# Reading a Basic, Greasy Groove: Substitutions in a Helical Minibinder

## The chemical problem

Think about a surface patch that asks for several things at once. It carries positively charged side chains, which want negative partners. Between them lie greasy and very small residues, which want close-fitting nonpolar cover, and a few polar groups that lose their hydrogen bonds to water when a binder settles on top. A good binder has to answer all three demands with the same few helices.

The patch belongs to a transcriptional regulator from the bacterium Cupriavidus, and the binder is an 84-residue helical minibinder. Nothing here was measured at the bench: the structures and the effects on binding are all computational predictions.

Target sequence: MEDQTPAEEPGAEDMDPAVAGILQVLWTASQETDGKRWSLARISKRAGVQMSVLRRVLTQLEQLELAETTMDEEGRGTAHLTEEGEALCAELFDGQASQLTRH

Starting binder sequence: SELERAARTIEALSDRVAAEHRAGNLSDDDYRFYMNNIANLASRYYGVLRGEIDEEQFIRDMRIEVRLLFIGEPPAALAEELAN

Folding the sequences together gives this model.
């Protein structure tokens, strides 16, 4: 059992920390500027993962239809959450905020 | 060979990122970010030499990752050098 309230979403506790961290960064990006497109380099820096790790995780997320990668006008690789990915992140991360206020 | 070229590219990237940092053109955080990624490429290069990693896949991955790291980023001259 963790220090605080138990997690309500068992998938998050079983999730690879790199996957969880990347999802959290993508969720942050989707919330700040109406789905502003972040480059893979920026996502990698913010999530604290190497590019090789980010590439592997994004492939997994795309296969699950939770994220998409695109190329901007400058040829820079970018990524964002799909509607389904946003729904997942809302359950994973907004629930944390609600639990913290219980005390 | 392609692998010898890859080794020179990794060394050149490391040297240029260090030079940009010394010149004040990269923050400490950005320096660490680029150097960590270059070190990972170097580790995989040695994995190729030990027969643990497929050479053709490594070359493809290195080209992709260098583009993703450097297109539109401060050391664009390094990305241009690799394209040639």
């Amino acid at each position: 059992m963790e220090d605080q309230t138990p997690a309500e979403e068992p998938g998050a506790e079983d999730m690879d920390p790199a996957v969880a961290g990347i999802l959290q960064v993508l969720w942050t990006a989707s919330q700040e500027t109406d789905g502003k497109r972040w480059s893979l380099a920026r996502i990698s820096k913010r999530a604290g993962v190497q590019m090789s790790v980010l590439r592997r995780v994004l492939t997994q997320l795309e296969q699950l239809e939770l994220a998409e990668t695109t190329m901007d006008e400058e040829g820079r690789g970018t990524a964002h959450l799909t509607e389904e990915g946003e729904a997942l992140c809302a359950e994973l991360f907004d629930g944390q905020a609600s639990q913290l206020t219980r005390h | 060979s392609e692998l010898e070229r890859a080794a020179r590219t990794i060394e050149a990237l490391s040297d240029r990122v260090a030079a940009e940092h010394r010149a004040g053109n990269l923050s400490d955080d950005d320096y660490r970010f680029y150097m960590n990624n270059i070190a990972n490429l170097a580790s995989r290069y040695y994995g190729v030499l030990r027969g643990e990693i497929d050479e053709e896949q490594f070359i493809r991955d290195m080209r992709i990752e260098v583009r993703l790291l450097f297109i539109g980023e401060p050391p664009a001259a390094l990305a241009e050098e690799l394209a040639n």

On the target, the charges are Lys45 and Arg55, with Arg76 on a nearby strand. Leu40, Ala41 and Met51 supply nonpolar surface, and Ser44, Gln50 and Ser52 supply polar groups.

The starting binder meets this patch mainly with two helices. On helix 2, Asp30 forms a salt bridge with the target's Lys45, and Phe33 covers Ser44 and Lys45. The backbone of Asn36 hydrogen-bonds to Gln50, the side chain of Asn37 reaches the backbone of Met51, and Asn40 bonds to Gln50 and Ser52. On helix 3, Asp61 and Glu65 both pair with Arg55, while Ile64, Leu68 and Leu69 add nonpolar contact. In the loop that follows, Glu73 rests against Ala41.

Each variant below is compared with the parent sequence, meaning the best design so far. A substitution is carried forward only if it improves on that parent.

## Helix 3 and the loop after it

We begin with D61E, on binder helix 3. In the parent sequence, Asp61 forms a salt bridge with the target's Arg55. Glutamate keeps the negative charge and adds one carbon of length. The variant scores below the parent sequence, by a plain margin, and is not kept. In the model, Glu61 has only marginal contact with Arg55. The likely reason is size: the charge is still there, but the longer side chain seems not to place it as well.

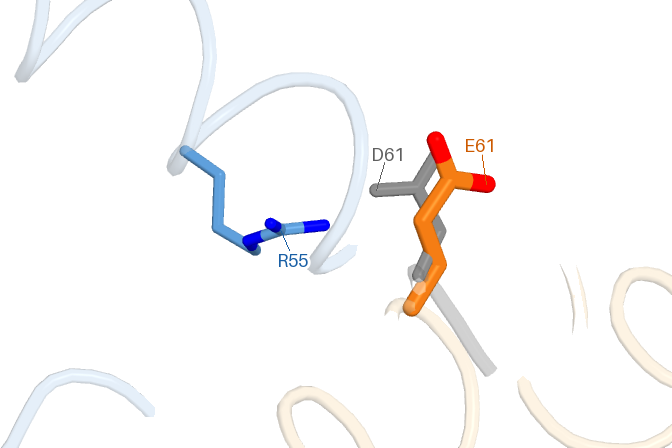
Close-up of D61E with the target's Arg55; the old side chain is gray, the new one orange and the target blue. Each close-up shows one of several predicted models, with close polar atoms joined by dashes; the text follows the consensus of the predictions, so the two can differ.

One helical turn along sits Glu65, which pairs with the same Arg55 and also packs against Met51 and Ser52. The substitution E65L trades its charge for a greasy side chain of similar size. It is computed to be strongly unfavorable, so Glu65 stays. The prediction does not settle on a trustworthy placement for this variant, so we cannot read new contacts from it. A reasonable inference is that leucine, having no charge, leaves Arg55 without one of its partners.

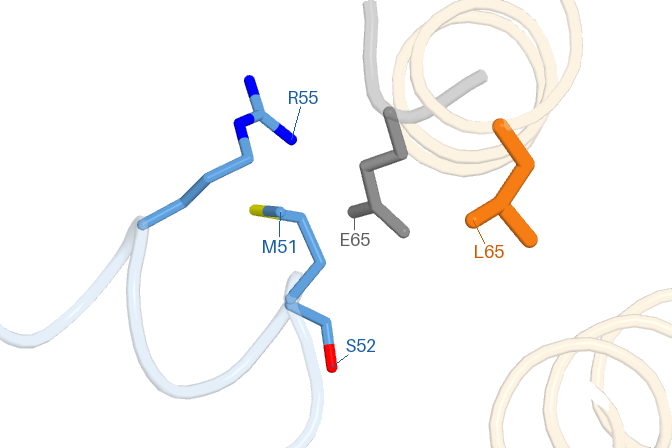
Close-up of E65L, laid onto the earlier design's pose, with the target's Met51, Ser52 and Arg55.

Next is the loop after helix 3, where Glu73 packs on the target's Ala41. The variant E73F puts a large aromatic ring in place of the acid. The modelled interface neither improves nor deteriorates to any real degree, and the parent sequence is retained. Phe73 itself finds no lasting contact with the target. Elsewhere, the binder's Ile71 now packs on Arg76, while Asn36 loses its backbone hydrogen bond to Gln50 and Asn37 loses its packing on that same residue. Perhaps the gain and the losses roughly cancel.

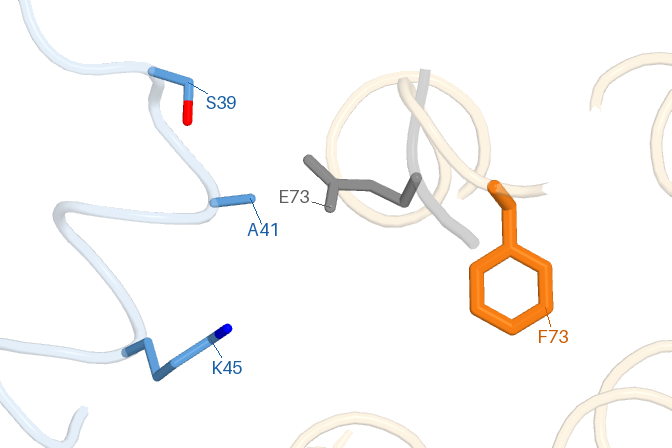
Close-up of E73F with the target's Ser39, Ala41 and Lys45.

Back on helix 3, Leu68 packs against three target residues: Leu40, Met51 and Arg55. L68V keeps the side chain nonpolar but makes it shorter. This substitution is expected to reduce affinity, plainly though not drastically, and it is dropped. Val68 still covers Leu40 and Met51 and picks up the target's Met71, but it no longer touches Arg55. The binder's Glu65 also loses its packing on Ser52. Valine's smaller size probably accounts for some of this, since it has less surface to spread over the groove.

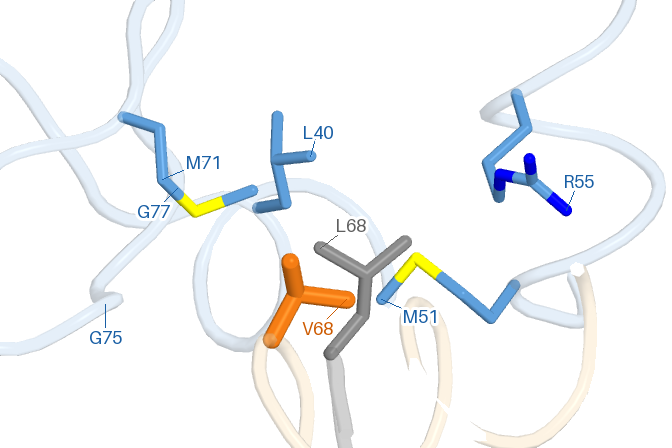
Close-up of L68V with the target's Leu40, Met51, Arg55, Met71, Gly75 and Gly77.

The variant E65G returns to the partner of Arg55, Met51 and Ser52, and this time removes the side chain altogether. By computation the interface deteriorates severely, and the parent sequence stands. No dependable pose comes out of the modelling, so the new contacts remain unknown. Glycine can offer neither the charge nor the packing of Glu65, and that double loss is the simplest explanation.

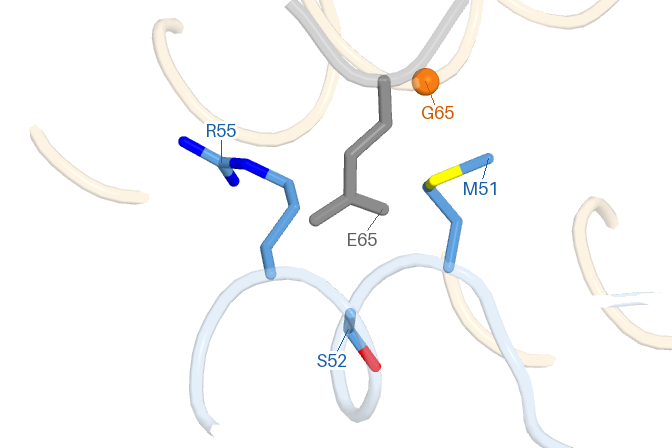
Close-up of E65G, laid onto the earlier design's pose, with the target's Met51, Ser52 and Arg55.

## The ring on helix 2 and the acid on helix 3

We cross to helix 2, where Phe33 lies over the target's Ser44 and Lys45. F33V replaces the aromatic ring with a small branched side chain that is still nonpolar. The variant scores far below the parent sequence and goes no further. Its position on the target is not predicted reliably, so there are no new contacts to discuss. Valine is greasy too, which suggests that the ring's size and aromatic character matter here, and not its water-avoiding nature alone.

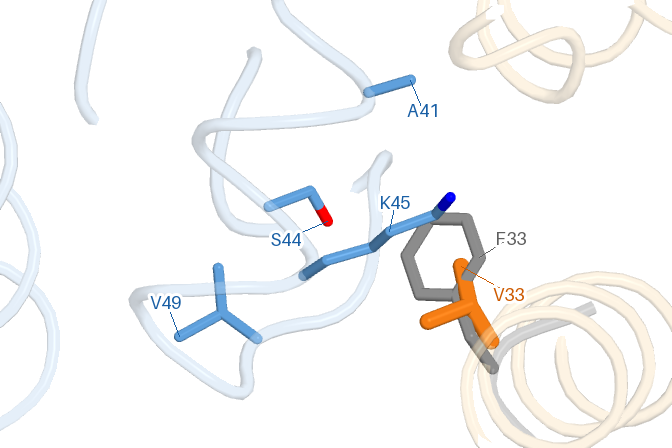
Close-up of F33V, laid onto the earlier design's pose, with the target's Ala41, Ser44, Lys45 and Val49.

At position 65 on helix 3, E65K reverses the charge. Where Glu65 offers a negative group to the target's Arg55 and packs beside Met51 and Ser52, lysine brings a positive one. A large loss of affinity is expected, and Glu65 remains. The model gives no placement firm enough to interpret. Like charges repel, so a lysine facing Arg55 is likely to be worse than a missing partner.

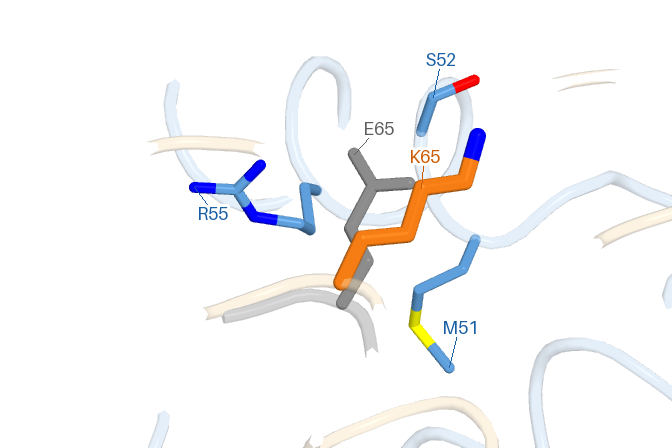
Close-up of E65K, laid onto the earlier design's pose, with the target's Met51, Ser52 and Arg55.

With E65F, the same acid, with its salt bridge to Arg55 and its packing on Met51 and Ser52, gives way to a bulky aromatic ring. The effect is computed to be very unfavorable, and the parent sequence is unchanged. Once more, the predicted arrangement is too uncertain to supply contacts. Phenylalanine adds plenty of nonpolar surface, but it cannot form the salt bridge, and its bulk may be hard to fit in as well.

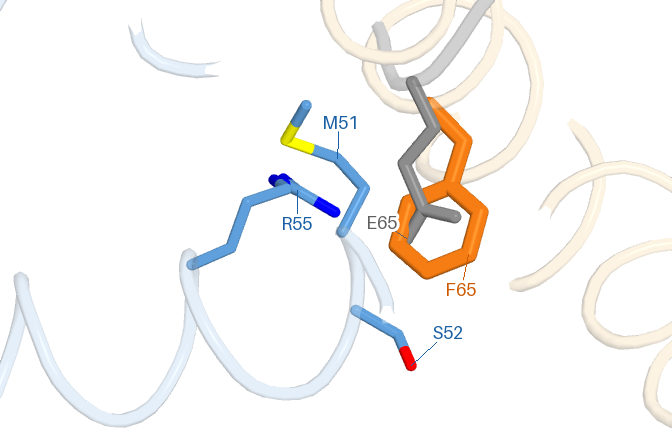
Close-up of E65F, laid onto the earlier design's pose, with the target's Met51, Ser52 and Arg55.

E65T is a gentler proposal: threonine is polar, though shorter than glutamate and uncharged. It stands in for the side chain that holds Arg55 and touches Met51 and Ser52. The modelled interface suffers badly, and the substitution is set aside. Here too, the variant lacks a pose we can trust. Polarity by itself seems not to be enough; what threonine lacks is the negative charge and the reach.

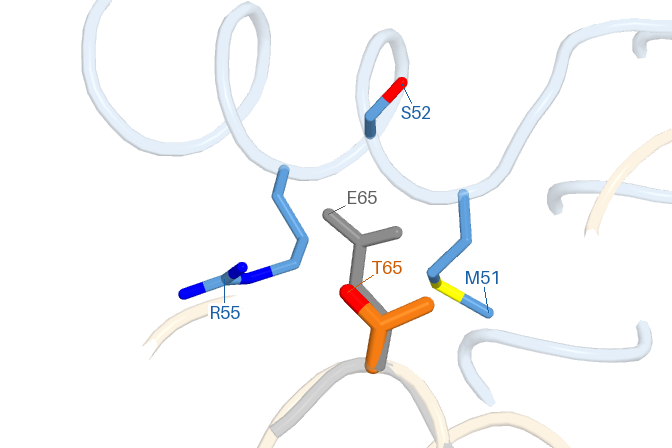
Close-up of E65T with the target's Met51, Ser52 and Arg55.

## Along helix 2

Farther along helix 2, Asn40 hydrogen-bonds to the target's Gln50 and Ser52 and packs on Gln50. N40D makes a very small change in shape but introduces a negative charge. This variant scores above the parent sequence by a plain margin, so N40D is carried forward and Asp40 belongs to the new parent. Asp40 still packs on Gln50 and still bonds to Ser52, but the hydrogen bond to Gln50 is gone. Counting hydrogen bonds would therefore mislead us. A likely reason is that a negative charge suits a target surface rich in basic residues, although no direct salt bridge from Asp40 appears.

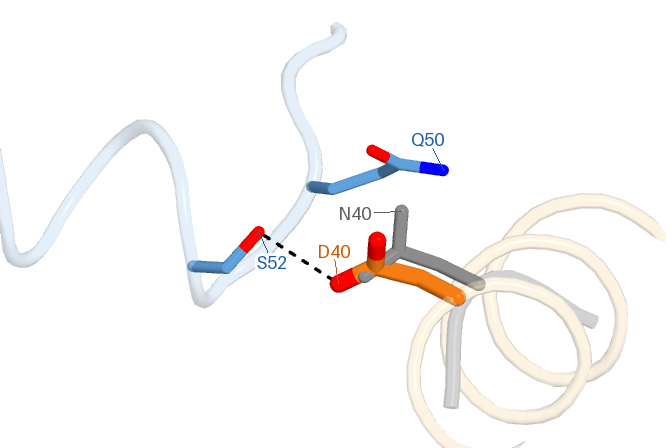
Close-up of N40D with the target's Gln50 and Ser52.

Tyr34, also on helix 2, sits at the edge of the interface, with only slight contact to the target's Lys45. Y34E replaces it with an acid, the natural opposite of lysine. The substitution is expected to reduce affinity by a large amount, and Tyr34 is kept. No reliable pose emerges. Simple charge matching would point the other way, and the slight contact of Tyr34 does not explain so large a loss, so the cause stays open.

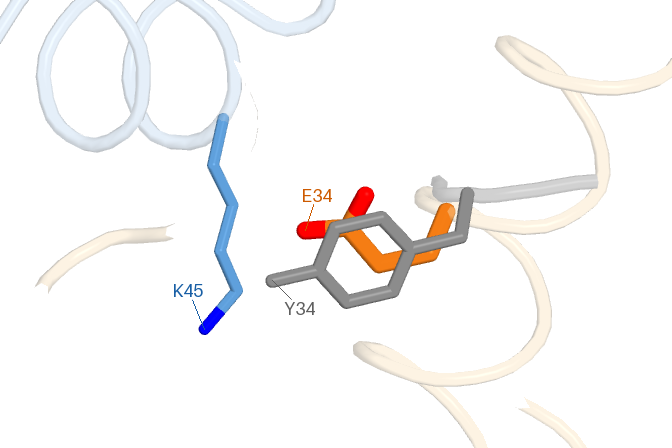
Close-up of Y34E with the target's Lys45.

Next door, F33L replaces the ring that covers the target's Ser44 and Lys45 with leucine, which is larger than valine but not aromatic. The result is computed to be highly unfavorable, and Phe33 stays. Leu33 still packs on Lys45 but loses Ser44. The binder's Tyr34 now packs on Lys45 and hydrogen-bonds to it, while Asp30 loses its salt bridge with that lysine. Leucine probably covers less than the flat, wider ring does, and the new Tyr34 contacts do not make up the difference.

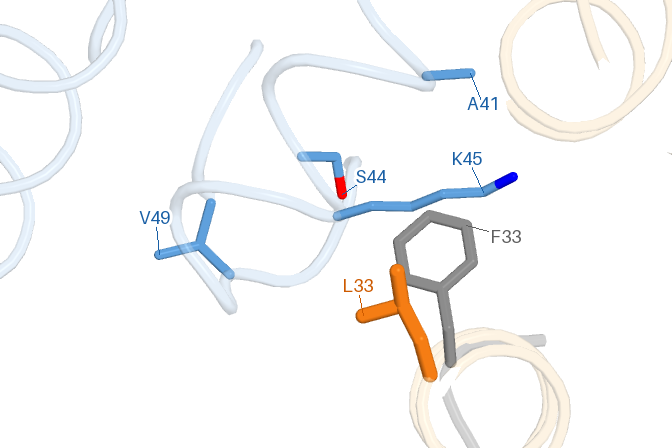
Close-up of F33L with the target's Ala41, Ser44, Lys45 and Val49.

F33D tests the opposite idea at the same place: give up the packing on Ser44 and Lys45, and offer the lysine a negative charge. Relative to the parent sequence, the modelled interface deteriorates greatly, and the variant is discarded. Its placement is not predicted with confidence. Aspartate is small and charged, so it cannot replace the nonpolar cover of the ring, and an acid near Lys45 does not appear to compensate.

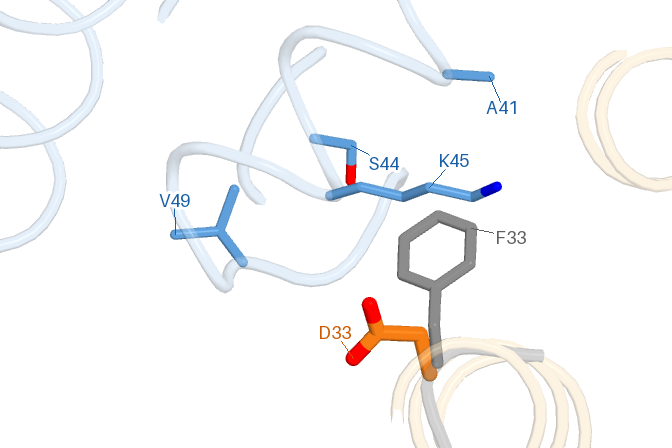
Close-up of F33D, laid onto the earlier design's pose, with the target's Ala41, Ser44, Lys45 and Val49.

## The end of helix 3, and helix 4 behind it

Leu69 lies near the end of helix 3 and packs on the target's Met51. L69P keeps a nonpolar side chain but introduces proline, whose ring restricts the backbone. The variant falls far short of the parent sequence, and Leu69 remains. There is no pose solid enough to show what Pro69 touches. Proline is a poor fit within a helix, so the likely damage is to helix 3 itself, which also carries Asp61, Glu65 and Leu68.

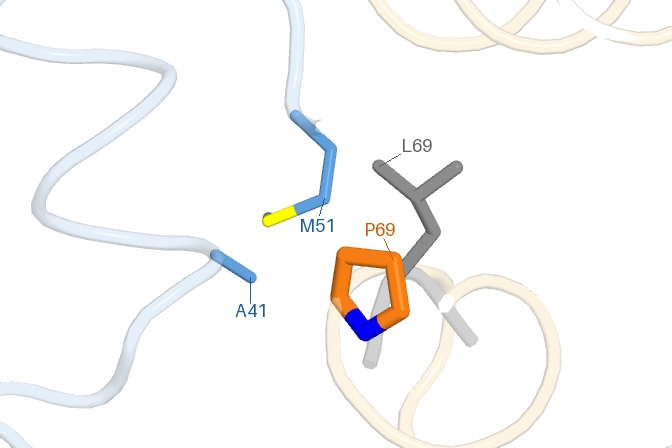
Close-up of L69P with the target's Ala41 and Met51.

L78I moves to helix 4, where Leu78 makes no steady contact with the target. Leucine and isoleucine have the same atoms, arranged with different branching. The substitution is computed to be favorable, by a plain margin, and joins N40D in the parent sequence. Ile78 does not touch the target either, so the contacts do not explain the gain. A subtle change in how the binder packs within itself is possible, but nothing here demonstrates it.

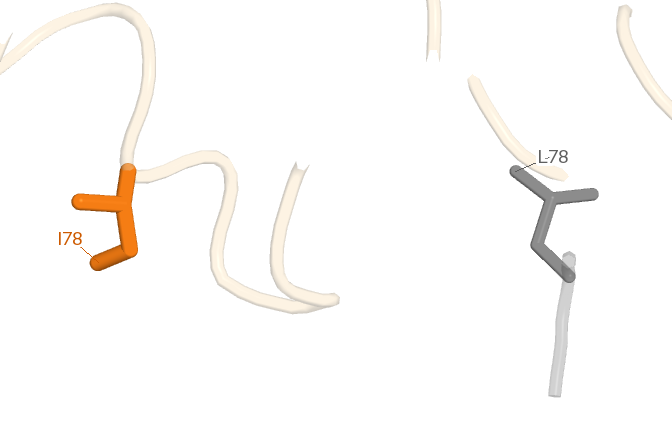
Close-up of L78I, with the old binder laid onto the new pose; no target residue is close enough to be drawn.

Finally, E65L is placed in the N40D/L78I background. As before, Glu65 pairs with the target's Arg55 and packs on Met51, Ser52 and Arg55. The variant is predicted to bind less well than its parent, a plain loss, and Glu65 is retained. This time the contacts can be read: Leu65 still packs on Met51 and Ser52, but its contact with Arg55 is gone. That fits the view that nonpolar packing here does not replace the salt bridge. The loss is smaller than in the original background, for reasons the contacts do not reveal.

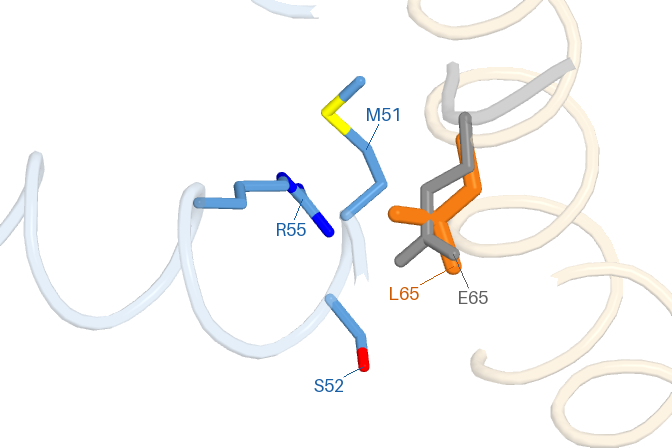
Close-up of E65L in the later background, with the target's Met51, Ser52 and Arg55.

## The design that results

The best design overall is the starting sequence with N40D/L78I. It is predicted to be far better than the start, and its modelled interface is a confident one.

Final binder sequence: SELERAARTIEALSDRVAAEHRAGNLSDDDYRFYMNNIADLASRYYGVLRGEIDEEQFIRDMRIEVRLLFIGEPPAAIAEELAN

The main contacts on helices 2 and 3 persist, with Asp40 in place of Asn40. In the loop, the backbone of Gly72 now hydrogen-bonds to the target's Arg76, and the Glu73 contact with Ala41 is no longer present.

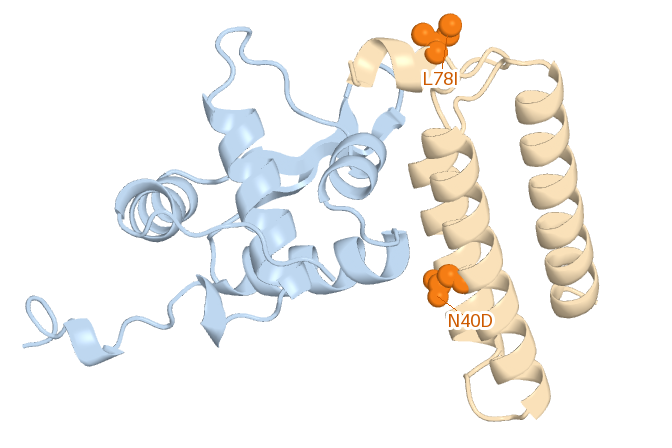
The whole final complex, with the target pale blue, the binder pale orange, and the side chains that differ from the start shown as orange spheres.

## What this target wants from a binder

The predictions favor an acid facing Arg55. At position 65, glutamate outscores leucine, glycine, lysine, phenylalanine and threonine, so the advice is to keep a negative charge there and avoid greasy, small or positive replacements. At position 61 the shorter acid, aspartate, is preferred to glutamate: length matters as well as charge.

Over Ser44 and Lys45, the predictions favor the aromatic ring of Phe33. Valine, leucine and aspartate all lose heavily there, though other aromatic residues are untested. Beside it, Tyr34 is much preferred to glutamate, for reasons that remain unclear.

Against Leu40, Met51 and Arg55, leucine at position 68 does better than the shorter valine. At position 69, proline is best avoided. Near Gln50 and Ser52, aspartate at position 40 is favored over asparagine.

Two positions call for modesty. Position 73 seems tolerant, since glutamate and phenylalanine come out about equal. Position 78 favors isoleucine without touching the target, a reminder that contacts do not tell the whole story. Asp30, Asn36, Asn37 and Ile64 also line the modelled interface, but none of them has been varied, so their importance is still only a guess.